Biochemist: The surface this minibinder covers on general odorant binding protein 2, from Grapholitini, is mostly helical: a hydrophobic N-terminal stretch and neighbouring patches that include charged residues.

The target sequence is: MALYWMVTVLLVVGGRMVDGTAEVMSLVTAHFGKALEQCREESQLSPEVLDEFHNFWREDFEVVHRELGCAIICMSNKFSLLQDDARMHHDNMHDYILSFPKGDVLSAKMVELIHNCEKQYDDISDDCSRVVKVAACFKVGATQAGIAPEVAMIEAVLEKY

The 82-residue starting binder is: SLEAELDRLIAKFSADIERALDTGSDADEDAVEATFERLIAVILAGDDEEVKLRAVGRMLVMLLDYMEEKPIRAAERARANQ

In silico complex, binder last:
């Protein structure tokens, strides 16, 4: 619990420079991204796919590789975020986002965006191929809704992984 | 420069965290907190928003790692003392 105050202070300081919703998204992305280390052996990610992950939020990078979809499934399963059919578990996703400081400003919108993207690609039977398209759709939707993380901050966050 | 100062302090923060994880001592944990406070002061005083945002992002990851690893290392030390 003593470490919680440092995260809280950092969120307050960052919130003076960027929208608080974007900062919470950066925190969620950082925590979710830690599962990549466990999943990249399991998914055998190429350097090109790792580059796609590291540049996920950049507008000039396309999110297209099936292998990233497989990695996202693996990572999502580490946090129990998927149903048996590899589609979002709505309650678990909502609870995951709410577990972060100020996660309540983000949770409903993020679940809504992912759900709407899943509906657009529901006809794709291959789970990895569908998930990468949902992720690309989510990136566009989050950017348009103003909840995408600030690029300078998220690049530093993702470069660790 | 602001970037150079933040890079130096972030490197120190990383080293302080690893030492605190290794020893678990109150003194080493206090050093982590002192370096964090120094980083915050430099960020608040600095005028390059992009450099400051990159520093915040790096610190977020470092703190999440620290929070997750701290109980694991404490358990390892407790078992080593048996």
């Amino acid at each position: 619990m003593a470490l919680y105050w440092m995260v809280t202070v950092l969120l307050v300081v960052g919130g003076r420079m960027v929208d608080g919703t974007a900062e919470v998204m950066s925190l969620v992305t950082a925590h979710f991204g830690k599962a990549l280390e466990q999943c990249r052996e399991e998914s055998q990610l190429s350097p090109e796919v790792l580059d796609e992950f590291h540049n996920f939020w950049r507008e000039d990078f396309e999110v297209v590789h099936r292998e990233l979809g497989c990695a996202i499934i693996c990572m999502s399963n580490k946090f129990s975020l998927l149903q048996d059919d590899a589609r979002m578990h709505h309650d678990n996703m909502h609870d995951y986002i709410l577990s972060f400081p100020k996660g309540d400003v983000l949770s409903a919108k993020m679940v809504e965006l992912i759900h709407n993207c899943e509906k657009q690609y529901d006809d794709i039977s291959d789970d990895c191929s569908r998930v990468v398209k949902v992720a690309a759709c989510f990136k566009v939707g989050a950017t348009q809704a103003g909840i995408a993380p600030e690029v300078a901050m998220i690049e530093a966050v993702l470069e660790k992984y | 420069s602001l970037e150079a100062e933040l890079d130096r302090l972030i490197a120190k923060f990383s080293a302080d965290i690893e030492r605190a994880l290794d020893t678990g001592s109150d003194a080493d944990e206090d050093a982590v907190e002192a370096t964090f406070e120094r980083l915050i002061a430099v960020i608040l005083a600095g005028d390059d928003e992009e450099v400051k945002l990159r520093a915040v992002g790096r610190m977020l990851v470092m703190l999440l790692d620290y929070m997750e690893e701290k109980p694991i290392r404490a358990a390892e030390r407790a078992r080593a003392n048996q």

Structural biologist: The binder's helix 2 lies along the target from W5 to V13, while helix 3 covers that stretch too and reaches target K34, E150 and K160. All structures and outcomes here are model predictions, untested by experiment.

Biochemist: Each round makes replacements in the best design so far. What would you anticipate from L60I in the binder?

Structural biologist: A large predicted decline. L60, on helix 3, rests against target L10, and with isoleucine the binder has no reliable placement. Both are hydrophobic, so shape probably matters.

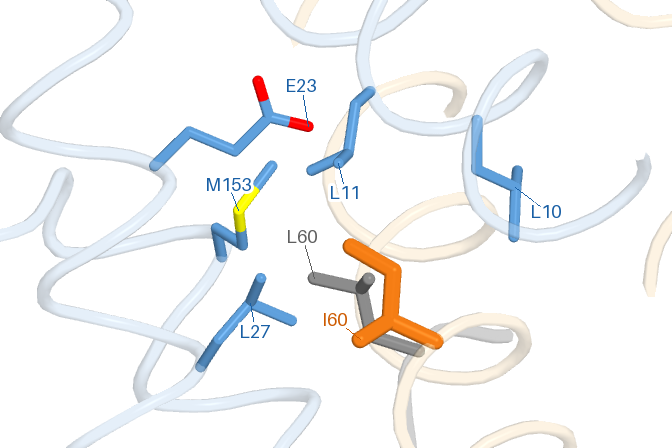
L60I near target L10, L11 and E23, with the old side chain gray, the new one orange and target residues blue. These views use one predicted model apiece and draw its polar contacts as dashes; the text follows the consensus of the predictions, so the two can differ.

Biochemist: Do F36I and E68D together make it a weaker binder?

Structural biologist: Yes, far weaker in the prediction. F36 on helix 2 covers target W5, M6, V9 and L10, and E68 on helix 3 forms a salt bridge with target K34. Both side chains shrink, and either could explain why the docking becomes uncertain.

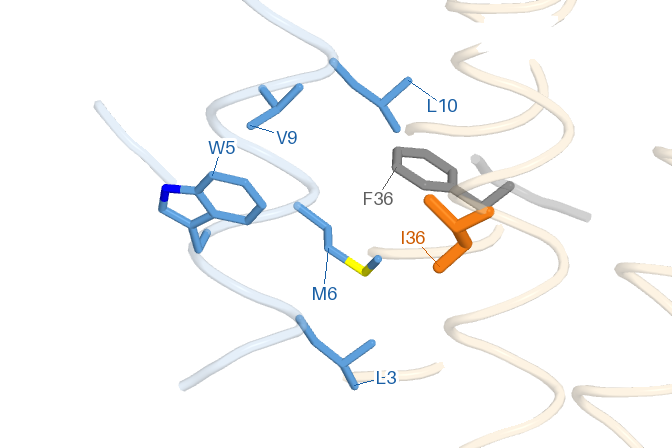
F36I beside target W5, M6, V9 and L10.

Biochemist: Is Y66E predicted to strengthen or weaken binding?

Structural biologist: To weaken it. This helix 3 position still meets target L3, but a carboxylate probably suits leucine less than a ring does. Binder E33 also loses target M6, and binder E49 loses target M17.

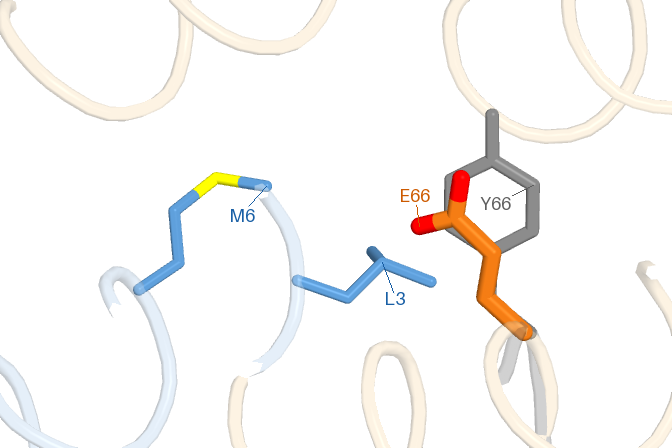
Y66E near target L3 and M6.

Biochemist: Would F36I alone bind any differently from the best design so far?

Structural biologist: Yes, much more weakly, the model says. No dependable complex forms even with E68 intact, suggesting that isoleucine cannot replace the ring's broad hydrophobic face.

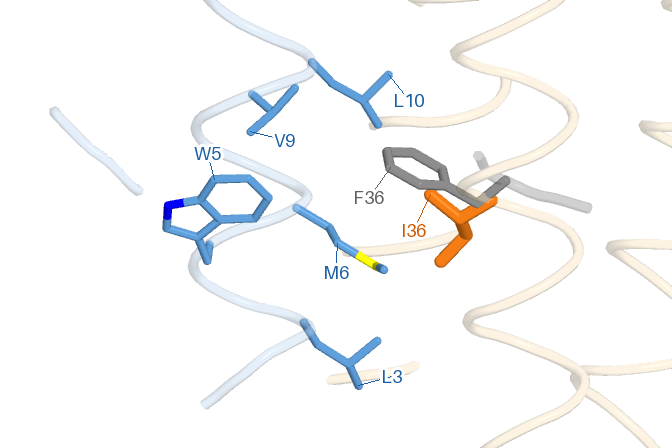
F36I alone, with target W5, M6, V9 and L10.

Biochemist: What would you expect from K70S?

Structural biologist: A predicted decline. K70 on helix 3 only grazes target L3, and serine makes no lasting contact. Lost reach may matter, though so faint a contact explains little.

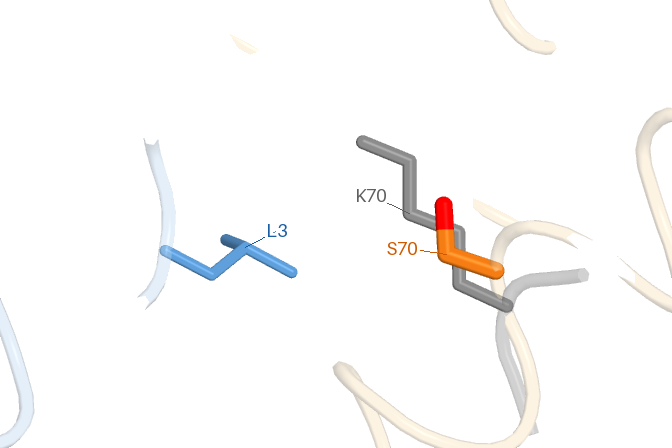
K70S near target L3.

Biochemist: Does L53K weaken binding?

Structural biologist: No, predicted binding is stronger, and K53 is carried forward. On helix 3, lysine keeps leucine's contacts with target M17, V18 and E150, adds A152, and forms a salt bridge with E150. Its carbon chain and charged tip seem to suit this mixed patch, although binder D65 loses its bridge to target K160.

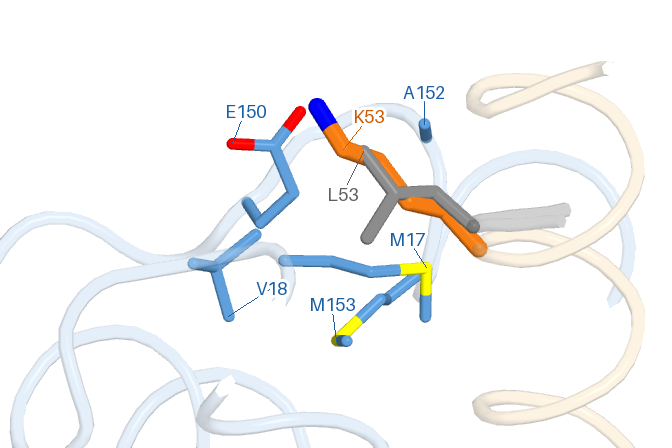
L53K among target M17, V18, E150 and A152.

Biochemist: Should E49W with Y66R strengthen or weaken binding?

Structural biologist: Weaken it greatly, by prediction. These helix 3 positions touch target M17 and L3 respectively, and afterwards the binder cannot be placed with confidence. Bulk at one or charge at the other could be responsible.

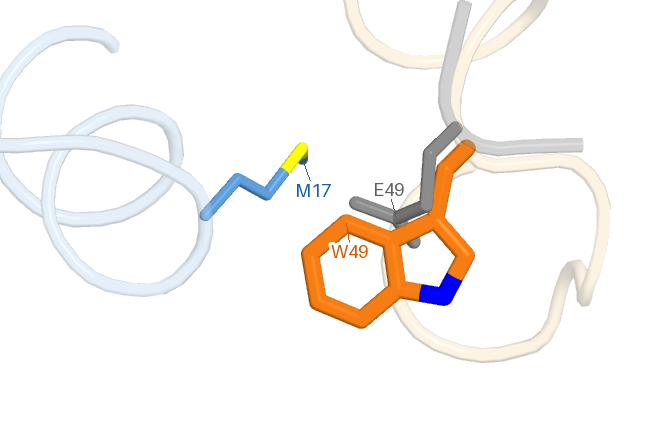
E49W beside target M17.

Biochemist: Would R54M with V56N bind any differently?

Structural biologist: Yes, far more weakly in the model, with no settled arrangement. On helix 3, R54 only brushes target A152 and E155, whereas V56 nestles against L10, M17 and M153. A polar amide there is a plausible cause, but the replacements are not separated.

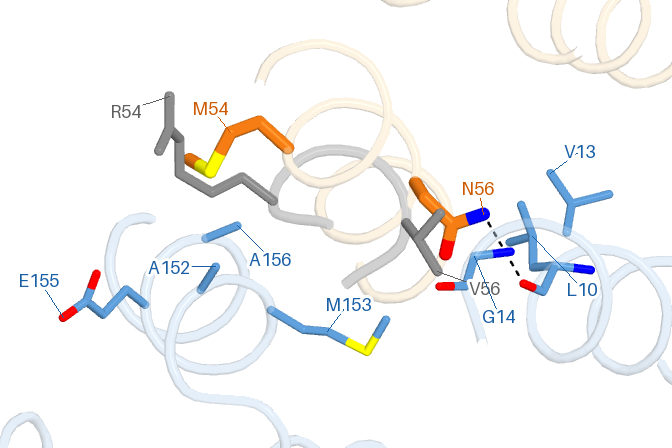
V56N and R54M near target L10, A152, M153 and E155.

Biochemist: What do you anticipate for V61R?

Structural biologist: A steep decline in computed binding. V61 on helix 3 contacts target V157, and arginine leaves the docking unresolved. It may be too long and too charged for that spot.

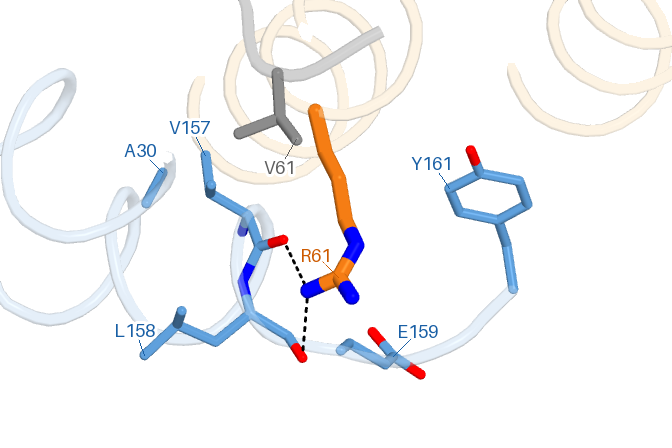
V61R near target A30 and V157.

Biochemist: Does L63Y make a weaker binder?

Structural biologist: Yes, much weaker, as modelled. L63 on helix 3 sits against target M6 and V7. Tyrosine yields no trustworthy complex, perhaps because its ring and hydroxyl fit poorly there.

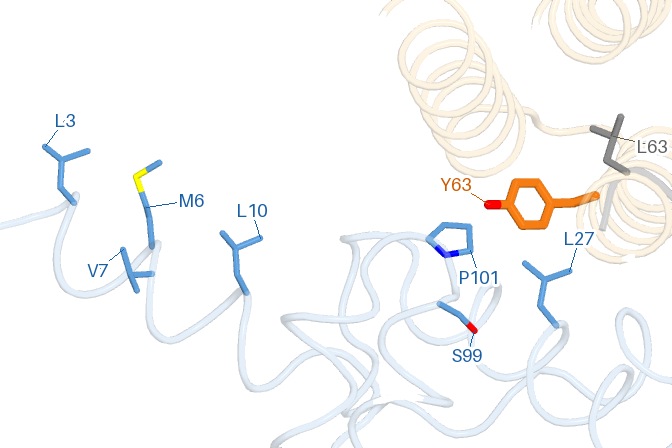
L63Y near target M6, V7 and L10.

Biochemist: Is R58F with K70Y predicted to strengthen or weaken binding?

Structural biologist: To strengthen it, and both helix 3 replacements are kept. R58 hardly reaches target M153 and V157, whereas F58 lies against A156, V157 and K160. Y70 settles onto target L3, which lysine only skims. Either ring could help by burying more surface.

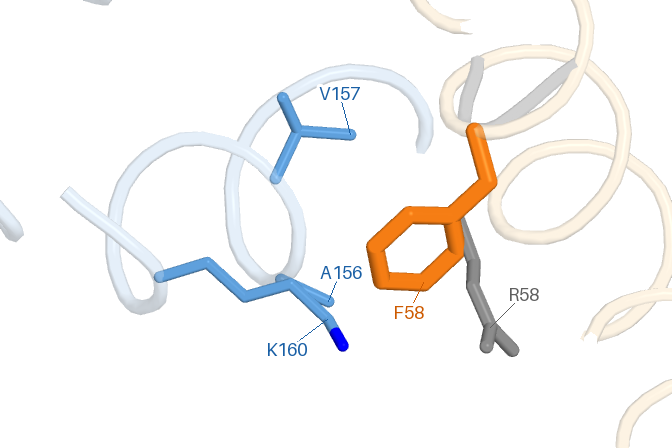
R58F beside target A156, V157 and K160.

Biochemist: Would L64Q bind differently from the best design so far?

Structural biologist: Yes, more strongly by prediction, so Q64 stays. This helix 3 residue keeps target L27 and F100 but leaves H31, while binder M67 gains target V7 and P101. The benefit may be indirect, since glutamine shows no new hydrogen bond.

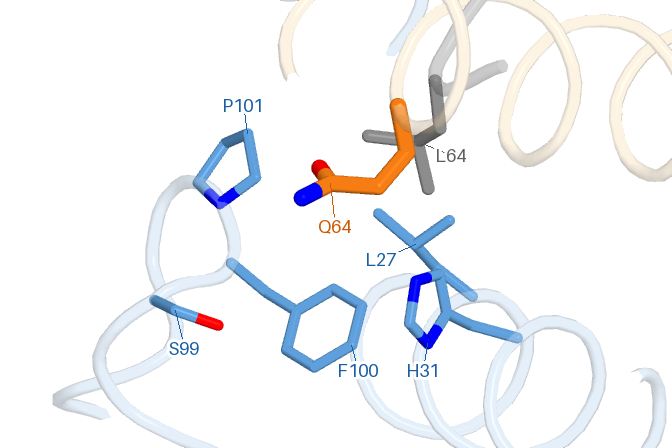
L64Q near target L27, H31 and F100.

Biochemist: What would you expect of F36Y?

Structural biologist: A large predicted decline. Tyrosine hydrogen-bonds to the target backbone at M6 and L10 but keeps close packing only with M6. Binder E33 loses target W5 and M6, and binder I40 loses target V9. The new bonds apparently cannot repay the lost packing.

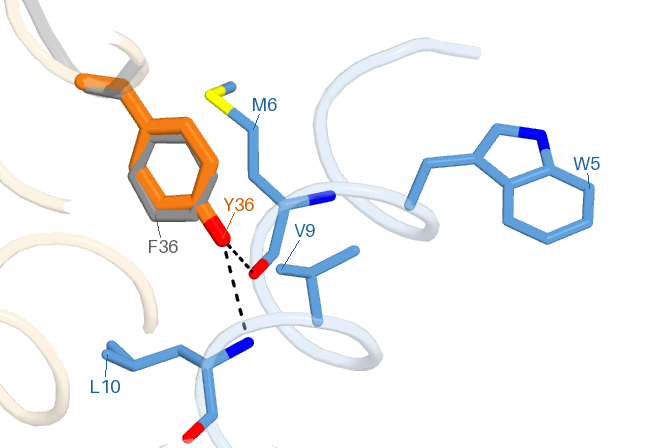
F36Y beside target W5, M6, V9 and L10.

Biochemist: Does E68R weaken binding?

Structural biologist: Yes, severely, in the prediction. E68 now touches and hydrogen-bonds to target H31, and arginine gives no reliable docking. Repulsion from nearby target K34 is one possible reason.

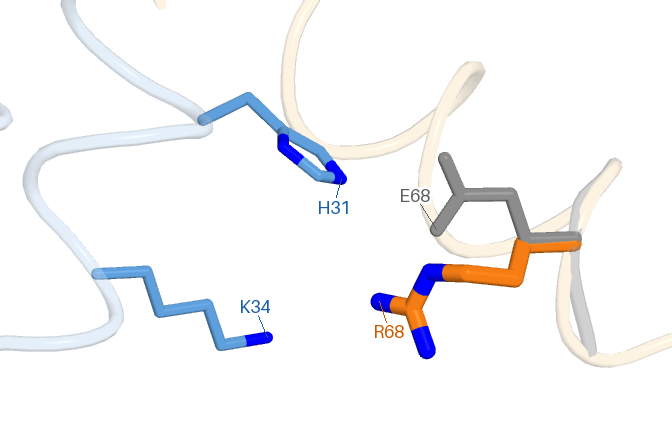
E68R laid onto the earlier design's pose, near target H31 and K34.

Biochemist: Is the reversal F58R predicted to strengthen or weaken binding?

Structural biologist: Neither; predicted binding stays about the same, and F58 remains. Arginine keeps target V157 and brings like charge near K160, perhaps offset by a new salt bridge from binder R54 to target E155. This hints that Y70 drives the earlier paired gain, though Q64 is now present too.

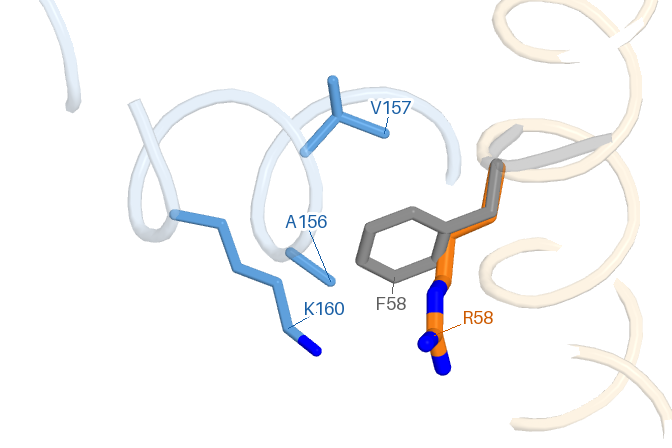
F58R beside target A156, V157 and K160.

Biochemist: Would L63F bind any differently?

Structural biologist: Yes, more weakly, as computed. The ring keeps target M6 but trades V7 for L10. With tyrosine also unfavorable, the site seems to prefer leucine's smaller shape.

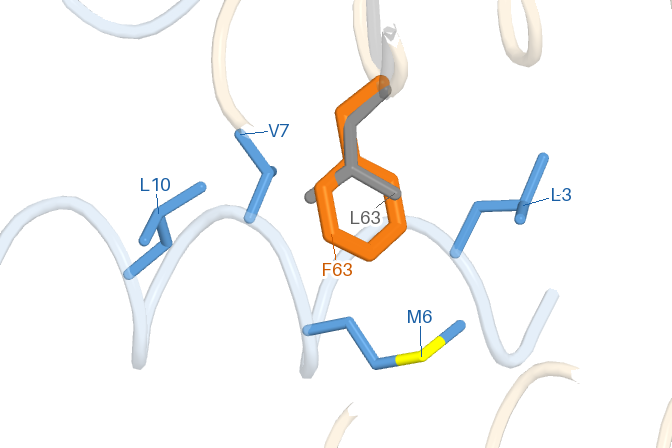
L63F near target M6, V7 and L10.

Biochemist: What would you anticipate from F36V?

Structural biologist: A sharp predicted decline, with no convincing placement. Like isoleucine, valine is probably too small to span target W5, M6, V9 and L10 as phenylalanine does.

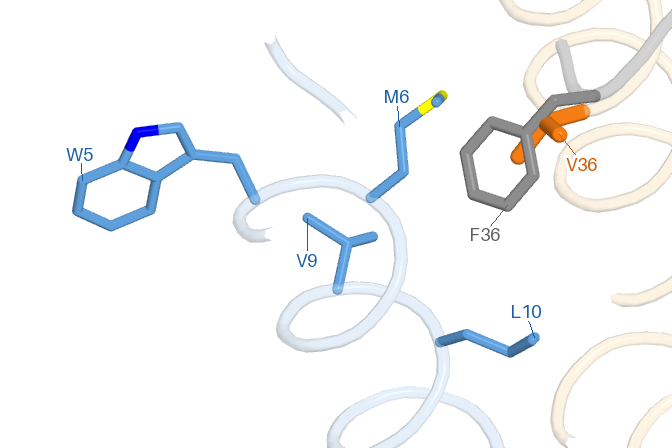
F36V beside target W5, M6, V9 and L10.

Biochemist: Which design is best overall?

Structural biologist: The one carrying L53K, R58F, L64Q and K70Y. It is predicted to bind far better than the start, with a confidently modelled interface.

Its sequence is: SLEAELDRLIAKFSADIERALDTGSDADEDAVEATFERLIAVILAGDDEEVKKRAVGFMLVMLQDYMEEYPIRAAERARANQ

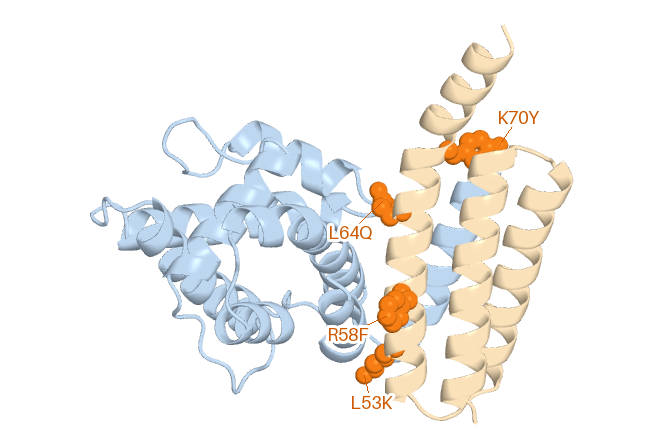
The final complex, with the target pale blue, the binder pale orange and side chains that differ from the start as orange spheres.

Biochemist: So what does this target want from a binder?

Structural biologist: The predictions favor closely fitted hydrophobic side chains against the target's N-terminal helix: phenylalanine at binder position 36, leucines at 60 and 63, and probably valine at 56, with tyrosines at 66 and 70 over target L3. Around that core, they favor lysine at 53 beside target E150, valine at 61, glutamine at 64 and glutamate at 68 near target H31. Position 58 accepts phenylalanine or arginine.

They argue against shrinking or hydroxylating F36, branching next to the backbone at 60, aromatic rings at 63, arginine at 61 or 68, glutamate at 66 and serine at 70.